The target is a STAS domain-containing protein from Georgenia.

Target sequence: MTHLPQHGLQPGDSAAATRDAVAVLLSNARTRLVVSGRIDRDMDSELAVAVQECVAAGAPVDVDARTVRLMDSAGVVRLRRLAGVLPTRVIQPPDTMRFVLSVTGLDHQLEILDQCPPFPE

Starting design, a nanobody numbered straight along its chain from 1: QVQLVESGGGLVQAGGSLKVSCAASGRTISDLHLAWFRQAPGKEREFVSGISLDGITYYADSVKGRFTISRDNTKNTVSLQMDSLKPEDTAVYYCAALDPLEVGGIVTDFNFYWGQGTQVTVSS

Here is the predicted structure of the unmutated complex.
Amino acid sequence: MTHLPQHGLQPGDSAAATRDAVAVLLSNARTRLVVSGRIDRDMDSELAVAVQECVAAGAPVDVDARTVRLMDSAGVVRLRRLAGVLPTRVIQPPDTMRFVLSVTGLDHQLEILDQCPPFPE
Amino acid sequence: QVQLVESGGGLVQAGGSLKVSCAASGRTISDLHLAWFRQAPGKEREFVSGISLDGITYYADSVKGRFTISRDNTKNTVSLQMDSLKPEDTAVYYCAALDPLEVGGIVTDFNFYWGQGTQVTVSS
């Protein structure tokens, strides 16, 4: 179970303000790169490190994009690098990200998934 | 640099129609991808519709079949025709431009430019 039951949303909780974050979950089969919020210049150094971790692990990558709110050119550069060296899928990107993926052509270098696959052990 | 100014917002009854427009200055829009976003009170800004520099259109699932994006490179404008409006369409509508940068024929970067927004209110 997660944390003790702190009721999920309280007045003043940050649920209305989704924070910018990136995390790497490693496995033997696939790496999951979790990104949330704005994928922009403020996230770029953290995202670069995460992409380097994915590349070093060498496994195919699933990018969990379900809580992305915006992606700018900094994010495109990092995802293009990732997709250029590892098989990359993007899980349920919101419409804002889908638009960016389409107009930059990045959607030709990776696969878009309509459902979140289970994370492998 | 590009400056974007939205207009055409207002109050409309549910089921009605409204057209919002975005005028660009500082450069022509022919080299830009254009989009509309919206933000309702207490919510995060969300994508509504986009149109590529080649004229390919994109729509959020919530507006497909009701909204139509168009661009007029001669007038340097992008517009959003909104039909069959619902109260949940109430929001500030923002025009956005994406400027793709090329180096040696390869698209390497782009910048987002935002307008100041125009209020659309749909009453029941």

Every structure here is a computed model, and every outcome is a predicted change in binding that nobody has measured.

### Trial 1: H33S + G50S

Q: H33 sits in CDR1 and G50 in CDR2 of the starting design, the first incumbent. How should the H33S + G50S mutant be ranked against it in predicted binding to the target?

A: Far below the incumbent, which stays. H33 rests against the target's V103, and G50 just grazes the target's F99. The mutant's pose is too uncertain to show what either serine does. Small, polar serine probably replaces less of histidine's contact with V103, but the paired substitutions can't be blamed separately.

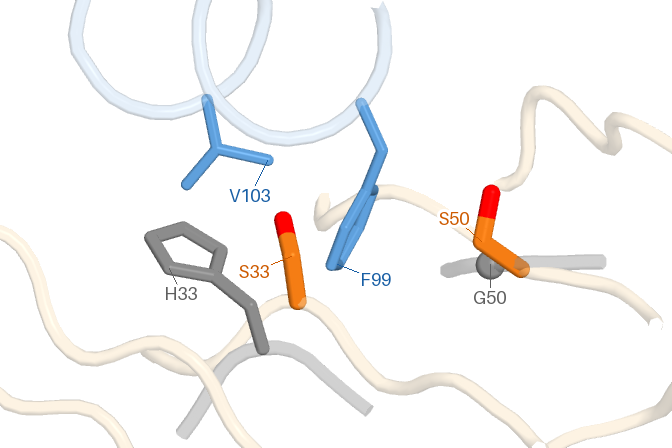
Close-up of H33S and G50S near the target's F99 and V103, with old side chains in gray, new ones in orange and target residues in blue. Dashes in these pictures mark polar contacts in a single prediction; the description keeps to bonds found in a majority of the models.

### Trial 2: D109G

Q: D109 is in CDR3. For predicted binding to the target, is the D109G mutant an upgrade or a downgrade?

A: Neither; it's a sideways move, and the incumbent is kept. D109 touches the target's S73 and hydrogen-bonds to it. Glycine has no side chain to do this, so only a faint contact remains. The modelled pose moves, and Y58 gains a hydrogen bond to the target's S102 while losing its contact with V103. That new bond may offset the lost one.

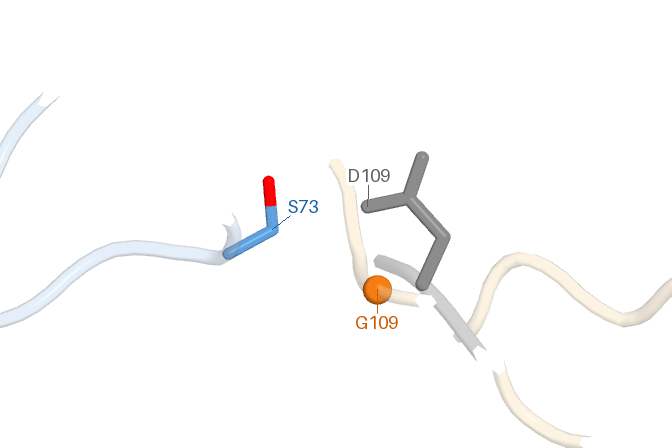
Close-up of D109G near the target's S73, with the old binder laid onto the new pose.

### Trial 3: A35T + L98Y

Q: A35 lies in CDR1 and L98 in CDR3. Does the A35T + L98Y mutant hold on to the target more tightly, as predicted?

A: Seemingly not; its predicted grip loosens greatly, and the incumbent remains. Both original side chains lie against the target's F99. The mutant has no reliable pose, so its new contacts are unknown. Both substitutions add bulk beside F99, which may crowd the site, though the pair doesn't show which one matters more.

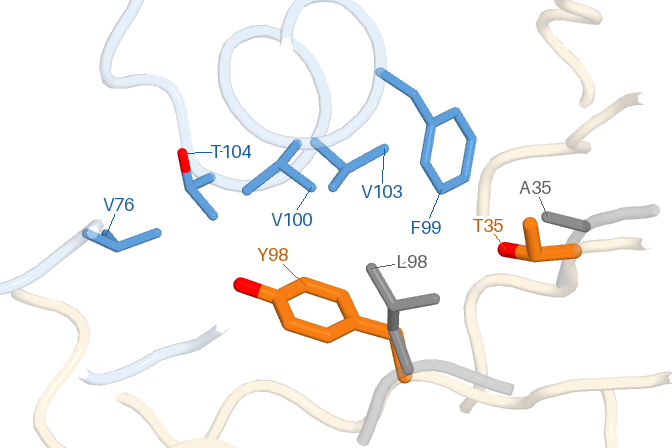
Close-up of L98Y and A35T, with the target's V76, F99, V100, V103 and T104 drawn.

### Trial 4: G50L + Y58L

Q: Both positions are in CDR2. Would G50L + Y58L be a predicted gain or loss for binding to the target?

A: A large loss, so the incumbent stands. G50 only skims the target's F99, while Y58 lies across F99, S102 and V103. Again the model can't place the mutant dependably. Leucine is greasy but lacks tyrosine's aromatic ring, a likely handicap at 58; the added bulk at 50 may hurt as well.

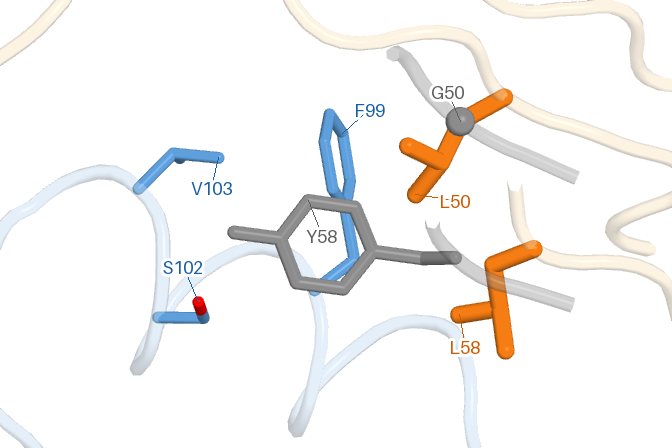
Close-up of Y58L and G50L near the target's F99, S102 and V103.

### Trial 5: Y58H + L98I

Q: The CDR2 tyrosine becomes histidine and the CDR3 leucine becomes isoleucine. Is predicted binding lost with Y58H + L98I?

A: No, it's preserved at about the same level, and the incumbent isn't replaced. H58 still meets the target's F99 but gives up S102 and V103. I98 keeps its predecessor's contact with F99. The pose shifts somewhat. Histidine is still aromatic and isoleucine still greasy, which may be why the pair is tolerated.

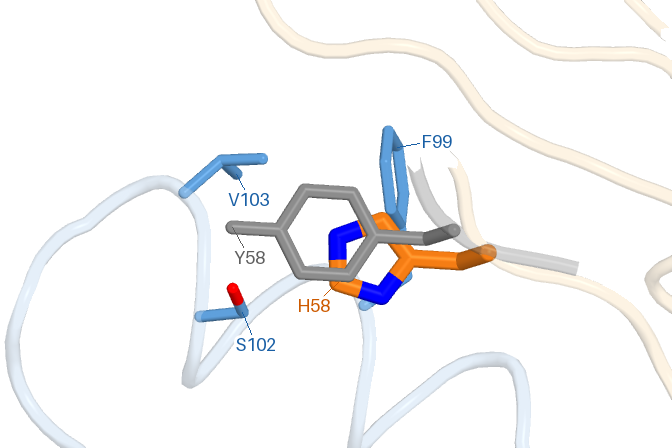
Close-up of Y58H near the target's F99, S102 and V103.

### Trial 6: A35R

Q: Here A35, in CDR1, changes alone. How should the A35R mutant be ranked against the incumbent in predicted binding?

A: Far below it; the incumbent holds its place. A35 is a small side chain set against the target's F99. With arginine there, the modelled pose can't be trusted, so no replacement contact can be named. A long, charged side chain probably suits this tight, greasy spot badly.

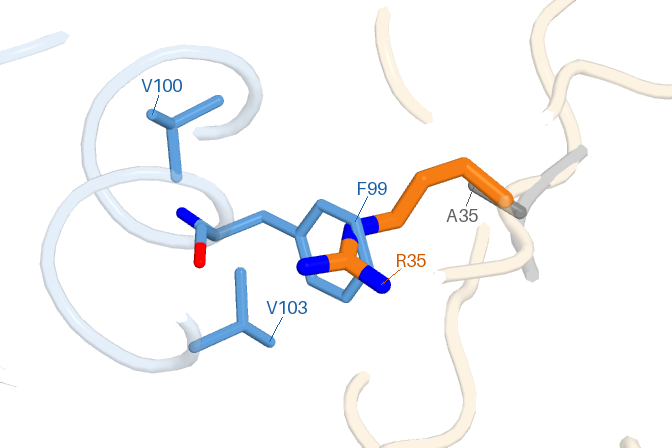
Close-up of A35R near the target's F99, V100 and V103, with the mutant laid onto the earlier design's pose.

### Trial 7: A35F + D109T

Q: For predicted binding to the target, is the A35F + D109T mutant, altered in CDR1 and CDR3, an upgrade or a downgrade?

A: A steep downgrade, leaving the incumbent in place. A35 touches the target's F99, and D109 hydrogen-bonds to the target's S73. Neither new contact can be read from so doubtful a pose. Phenylalanine is greasy, unlike arginine, but it is also much larger than alanine, so size is a plausible problem. D109T could contribute too.

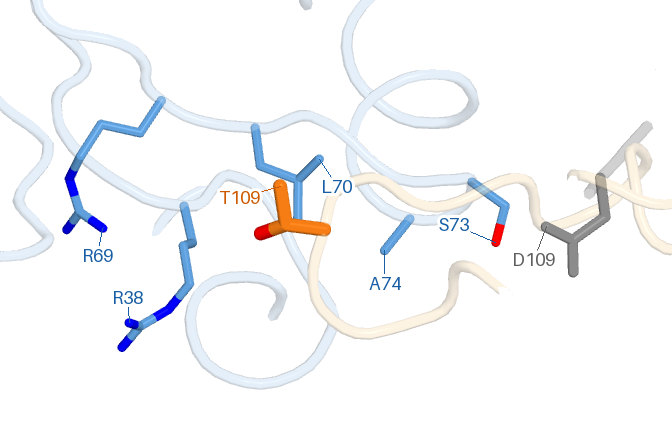
Close-up of D109T, with the target's R38, R69, L70, S73 and A74 drawn and the mutant laid onto the earlier design's pose.

### Trial 8: Y58F + F112Y

Q: One substitution removes a hydroxyl in CDR2, and the other adds one in CDR3. Does the Y58F + F112Y mutant hold on to the target more tightly, as predicted?

A: Seemingly yes; it is predicted to be better and becomes the new incumbent. F58 keeps the target's F99 and S102, trading V103 for R98. F112 only brushed the target, whereas Y112 rests on L70 and hydrogen-bonds to the backbone of M71. The added hydroxyl probably helps by making that bond possible, but the pair alone doesn't apportion the credit.

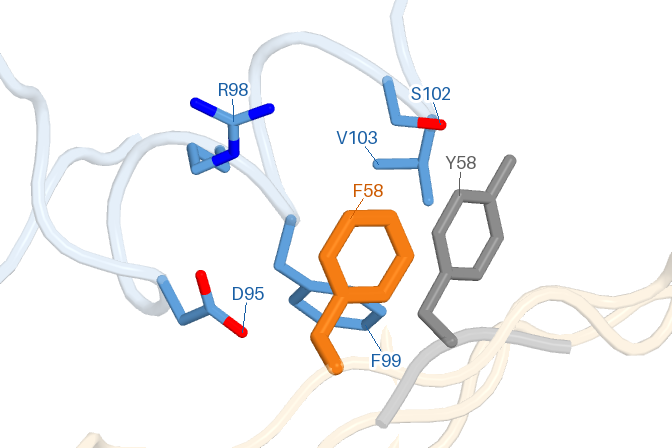
Close-up of Y58F near the target's D95, R98, F99, S102 and V103.

### Trial 9: F58L + F110E

Q: Now both F58, in CDR2, and F110, in CDR3, lose their rings. Would F58L + F110E be a predicted gain or loss for binding to the target?

A: A large loss, so the incumbent keeps both phenylalanines. F58 covers the target's R98, F99 and S102, while F110 reaches D72, S73, V100 and T104. The mutant's placement is unreliable. Glutamate's negative charge probably fits poorly near the target's acidic D72, though F58L may share the blame.

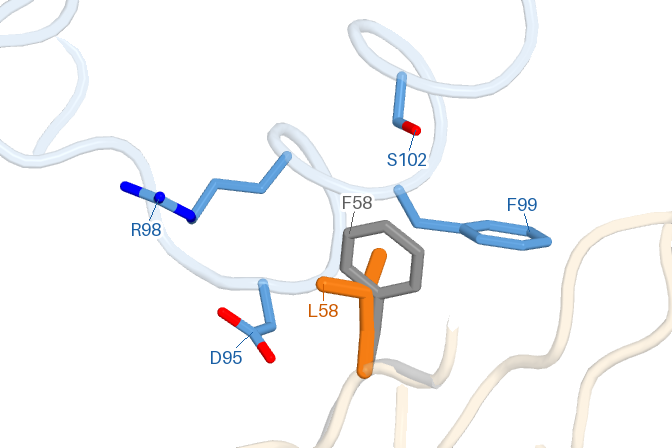
Close-up of F58L near the target's D95, R98, F99 and S102, with the mutant laid onto the earlier design's pose.

### Trial 10: H33F + L98D

Q: Is predicted binding lost with H33F + L98D, which alters CDR1 and CDR3?

A: Yes, it declines sharply, and the incumbent stays. H33 touches the target's F99 and V103; F33 keeps only V103. L98 leans on F99, but D98 finds no lasting partner. As the pose moves, I106, V107 and D109 also lose their contacts with R80, T104 and S73. A charged aspartate is probably a poor stand-in for leucine beside greasy F99, although H33F isn't cleared.

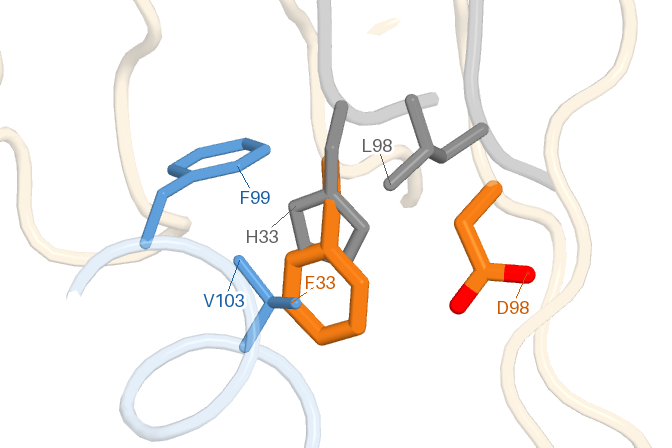
Close-up of H33F and L98D near the target's F99 and V103.

### Trial 11: Y112F

Q: This substitution takes away only the hydroxyl at CDR3 position 112. How should the Y112F mutant be ranked against the incumbent in predicted binding?

A: Below it, by a clear margin, so Y112 is retained. The tyrosine touches the target's L70 and hydrogen-bonds to M71's backbone; in the shifted pose, F112 has no stable contact. The missing hydroxyl is the likely reason. Because this mutant differs from the starting design only by Y58F, the test also credits F112Y with part of the earlier gain.

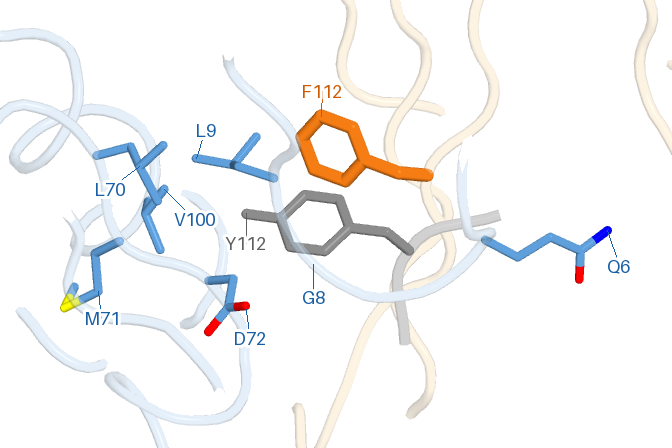
Close-up of Y112F, with the target's Q6, G8, L9, L70, M71, D72 and V100 drawn.

### Trial 12: A35L + Y59H

Q: For predicted binding to the target, is the A35L + Y59H mutant, changed in CDR1 and CDR2, an upgrade or a downgrade?

A: A severe downgrade; the incumbent is unchanged. L35 still touches the target's F99, as A35 does. Y59's backbone hydrogen bond to the target's D95 disappears, however, leaving H59 with a glancing contact. Leucine's extra size may disturb the fit even though it keeps F99, but the two substitutions remain entangled.

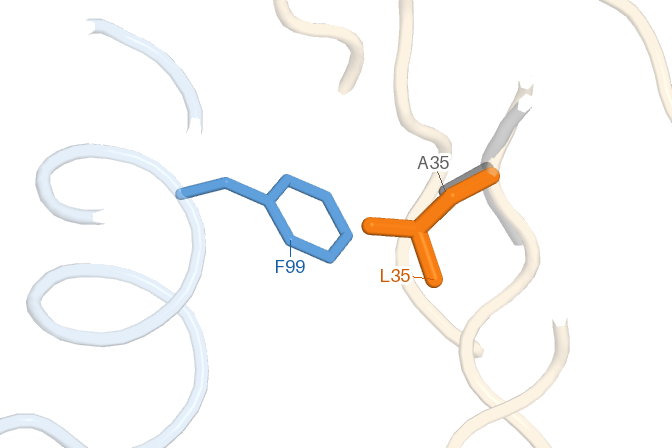
Close-up of A35L near the target's F99.

### Trial 13: P100V

Q: P100 is in CDR3, away from any lasting target contact. Does the P100V mutant hold on to the target more tightly, as predicted?

A: Seemingly yes; it is predicted to be better and becomes the incumbent. V100 doesn't touch the target steadily either. Nearby, L98 moves from the target's F99 to V103, and Y112 leaves L70. Those exchanges don't clearly explain the gain. Valine lacks proline's rigid ring, so an indirect effect on the loop's shape is possible.

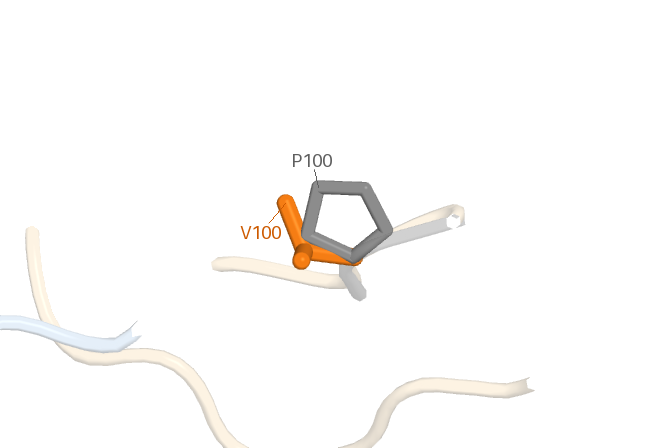
Close-up of P100V, where no target residue is close enough to be drawn.

### Trial 14: G50N + F110W

Q: Would G50N + F110W, in CDR2 and CDR3, be a predicted gain or loss for binding to the target?

A: A large loss, and the incumbent survives. G50 makes slight contact with the target's F99. F110 is surrounded by D72, S73, V76, V100 and T104. The mutant's pose is too unsure to interpret. Both new side chains are larger, so crowding is a reasonable suspicion at either position.

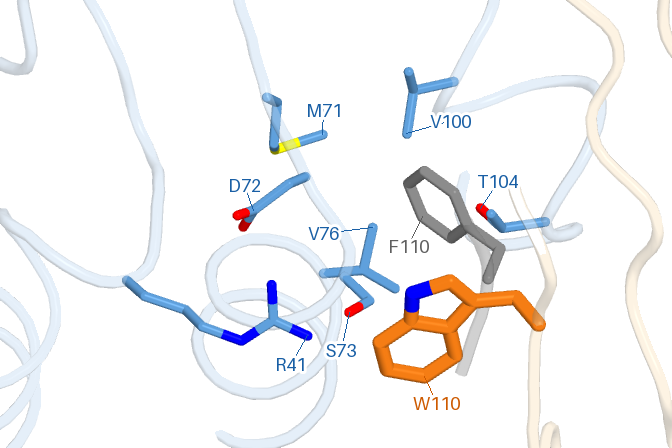
Close-up of F110W, with the target's R41, M71, D72, S73, V76, V100 and T104 drawn and the mutant laid onto the earlier design's pose.

### Trial 15: F58I + Y59R

Q: Two neighbors in CDR2 change together. Is predicted binding lost with F58I + Y59R?

A: Yes, it declines plainly, so the incumbent is kept. I58 still reaches the target's R98 and F99 but drops D95 and S102. Y59's backbone hydrogen bond to D95 goes, and R59 merely grazes that residue. The pose shifts, bringing the binder's D61 near D95, where like charges should repel. Isoleucine's missing aromatic ring may matter, but Y59R could too.

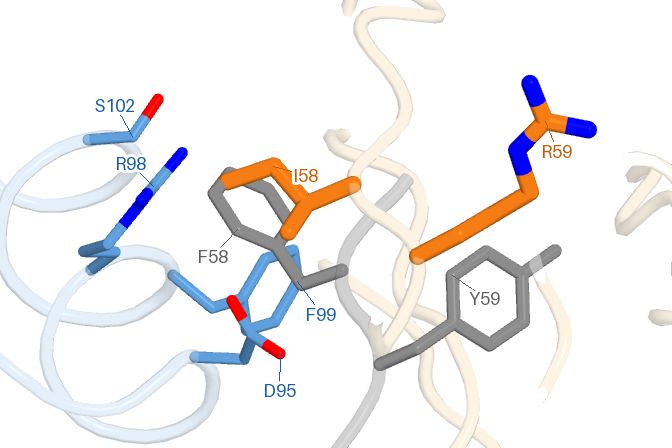
Close-up of F58I and Y59R near the target's D95, R98, F99 and S102.

### Trial 16: Y112L

Q: CDR3 position 112 is tested alone again. How should the Y112L mutant be ranked against the incumbent in predicted binding?

A: Far below it, and Y112 stays. In this incumbent, Y112 lies against the target's F99; L112 has no dependable contact. H33 also leaves F99, and F58 loses D95 and R98. L98 regains F99, and D61's backbone hydrogen-bonds to D95, yet neither rescues the prediction. Leucine has neither tyrosine's ring nor its hydroxyl, a likely double loss.

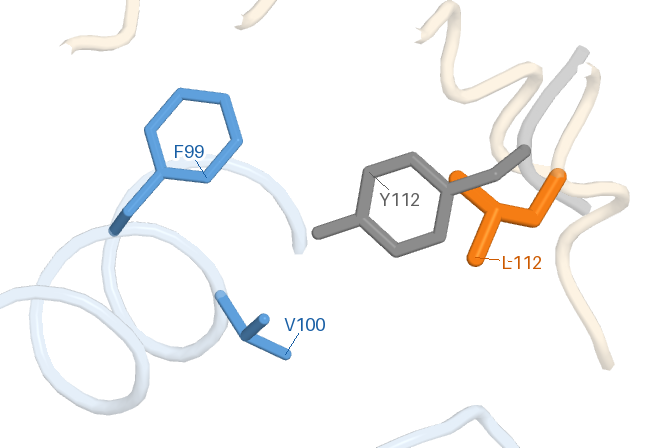
Close-up of Y112L near the target's F99 and V100.

### Trial 17: G50Y

Q: G50, in CDR2, is replaced on its own. For predicted binding to the target, is the G50Y mutant an upgrade or a downgrade?

A: A major downgrade, so the glycine remains in the incumbent. Y50 actually gains contact with the target's F99 and V103, and F37 and L98 also reach F99. But H33 loses F99, while F58 loses D95 and S102. The large side chain probably displaces neighbors that matter more than the contacts it adds.

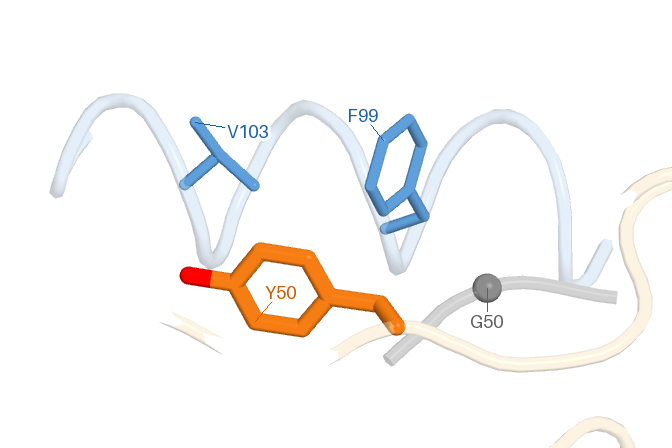
Close-up of G50Y near the target's F99 and V103.

### Trial 18: D54G

Q: D54 is in CDR2 but has no lasting contact with the target. Does the D54G mutant hold on to the target more tightly, as predicted?

A: Seemingly not; its predicted grip stays similar, and the incumbent is retained. G54 doesn't make steady contact either. Removing a side chain that isn't used at the interface would be expected to change little.

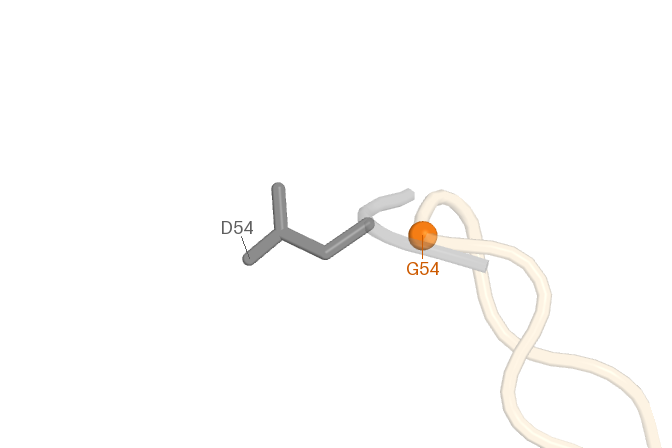
Close-up of D54G, where no target residue is close enough to be drawn.

### What this target wants from a binder

The overall best design carries Y58F, F112Y and P100V, and is predicted to bind far better than the starting design. Its modelled interface earns only moderate confidence.

Final design: QVQLVESGGGLVQAGGSLKVSCAASGRTISDLHLAWFRQAPGKEREFVSGISLDGITFYADSVKGRFTISRDNTKNTVSLQMDSLKPEDTAVYYCAALDVLEVGGIVTDFNYYWGQGTQVTVSS

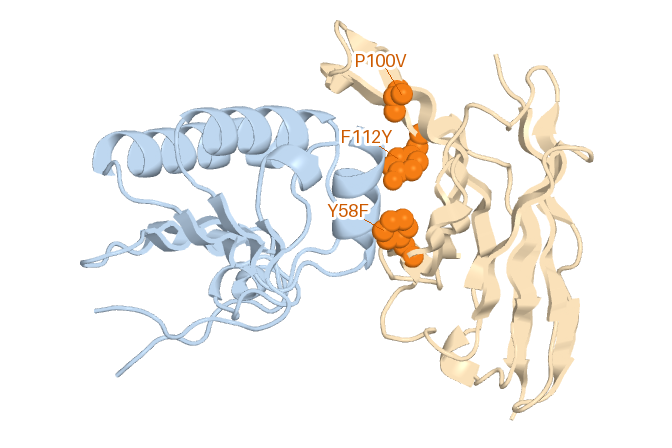
The whole final complex, with the target in pale blue, the binder in pale orange and the side chains that differ from the start as orange spheres.

The target's F99 is the hub, touched by H33, A35, F47, F58 and Y112. Around it, the predictions favor a closely fitted, mostly greasy surface.

Keep positions 35 and 50 small. Every larger side chain tried at either falls far behind, and A35R and G50Y do so alone. G50Y also warns that added contacts needn't mean better predicted binding.

Prefer an aromatic side chain at 58. Phenylalanine belongs to a winning pair and histidine to a neutral one, while leucine and isoleucine appear only in losing pairs. At 112, the evidence for tyrosine is firmer: removing its hydroxyl hurts, and leucine hurts more.

At 98, a modest greasy side chain looks safest, and at 110, phenylalanine; the failures at both come from pairs, so those lessons are tentative. The same caution applies to keeping H33 and Y59.

D109's bond to S73 seems dispensable, since glycine does about as well. D54 also tolerates glycine. P100V shows that a residue without direct contact can still improve the prediction, for reasons the contacts leave open.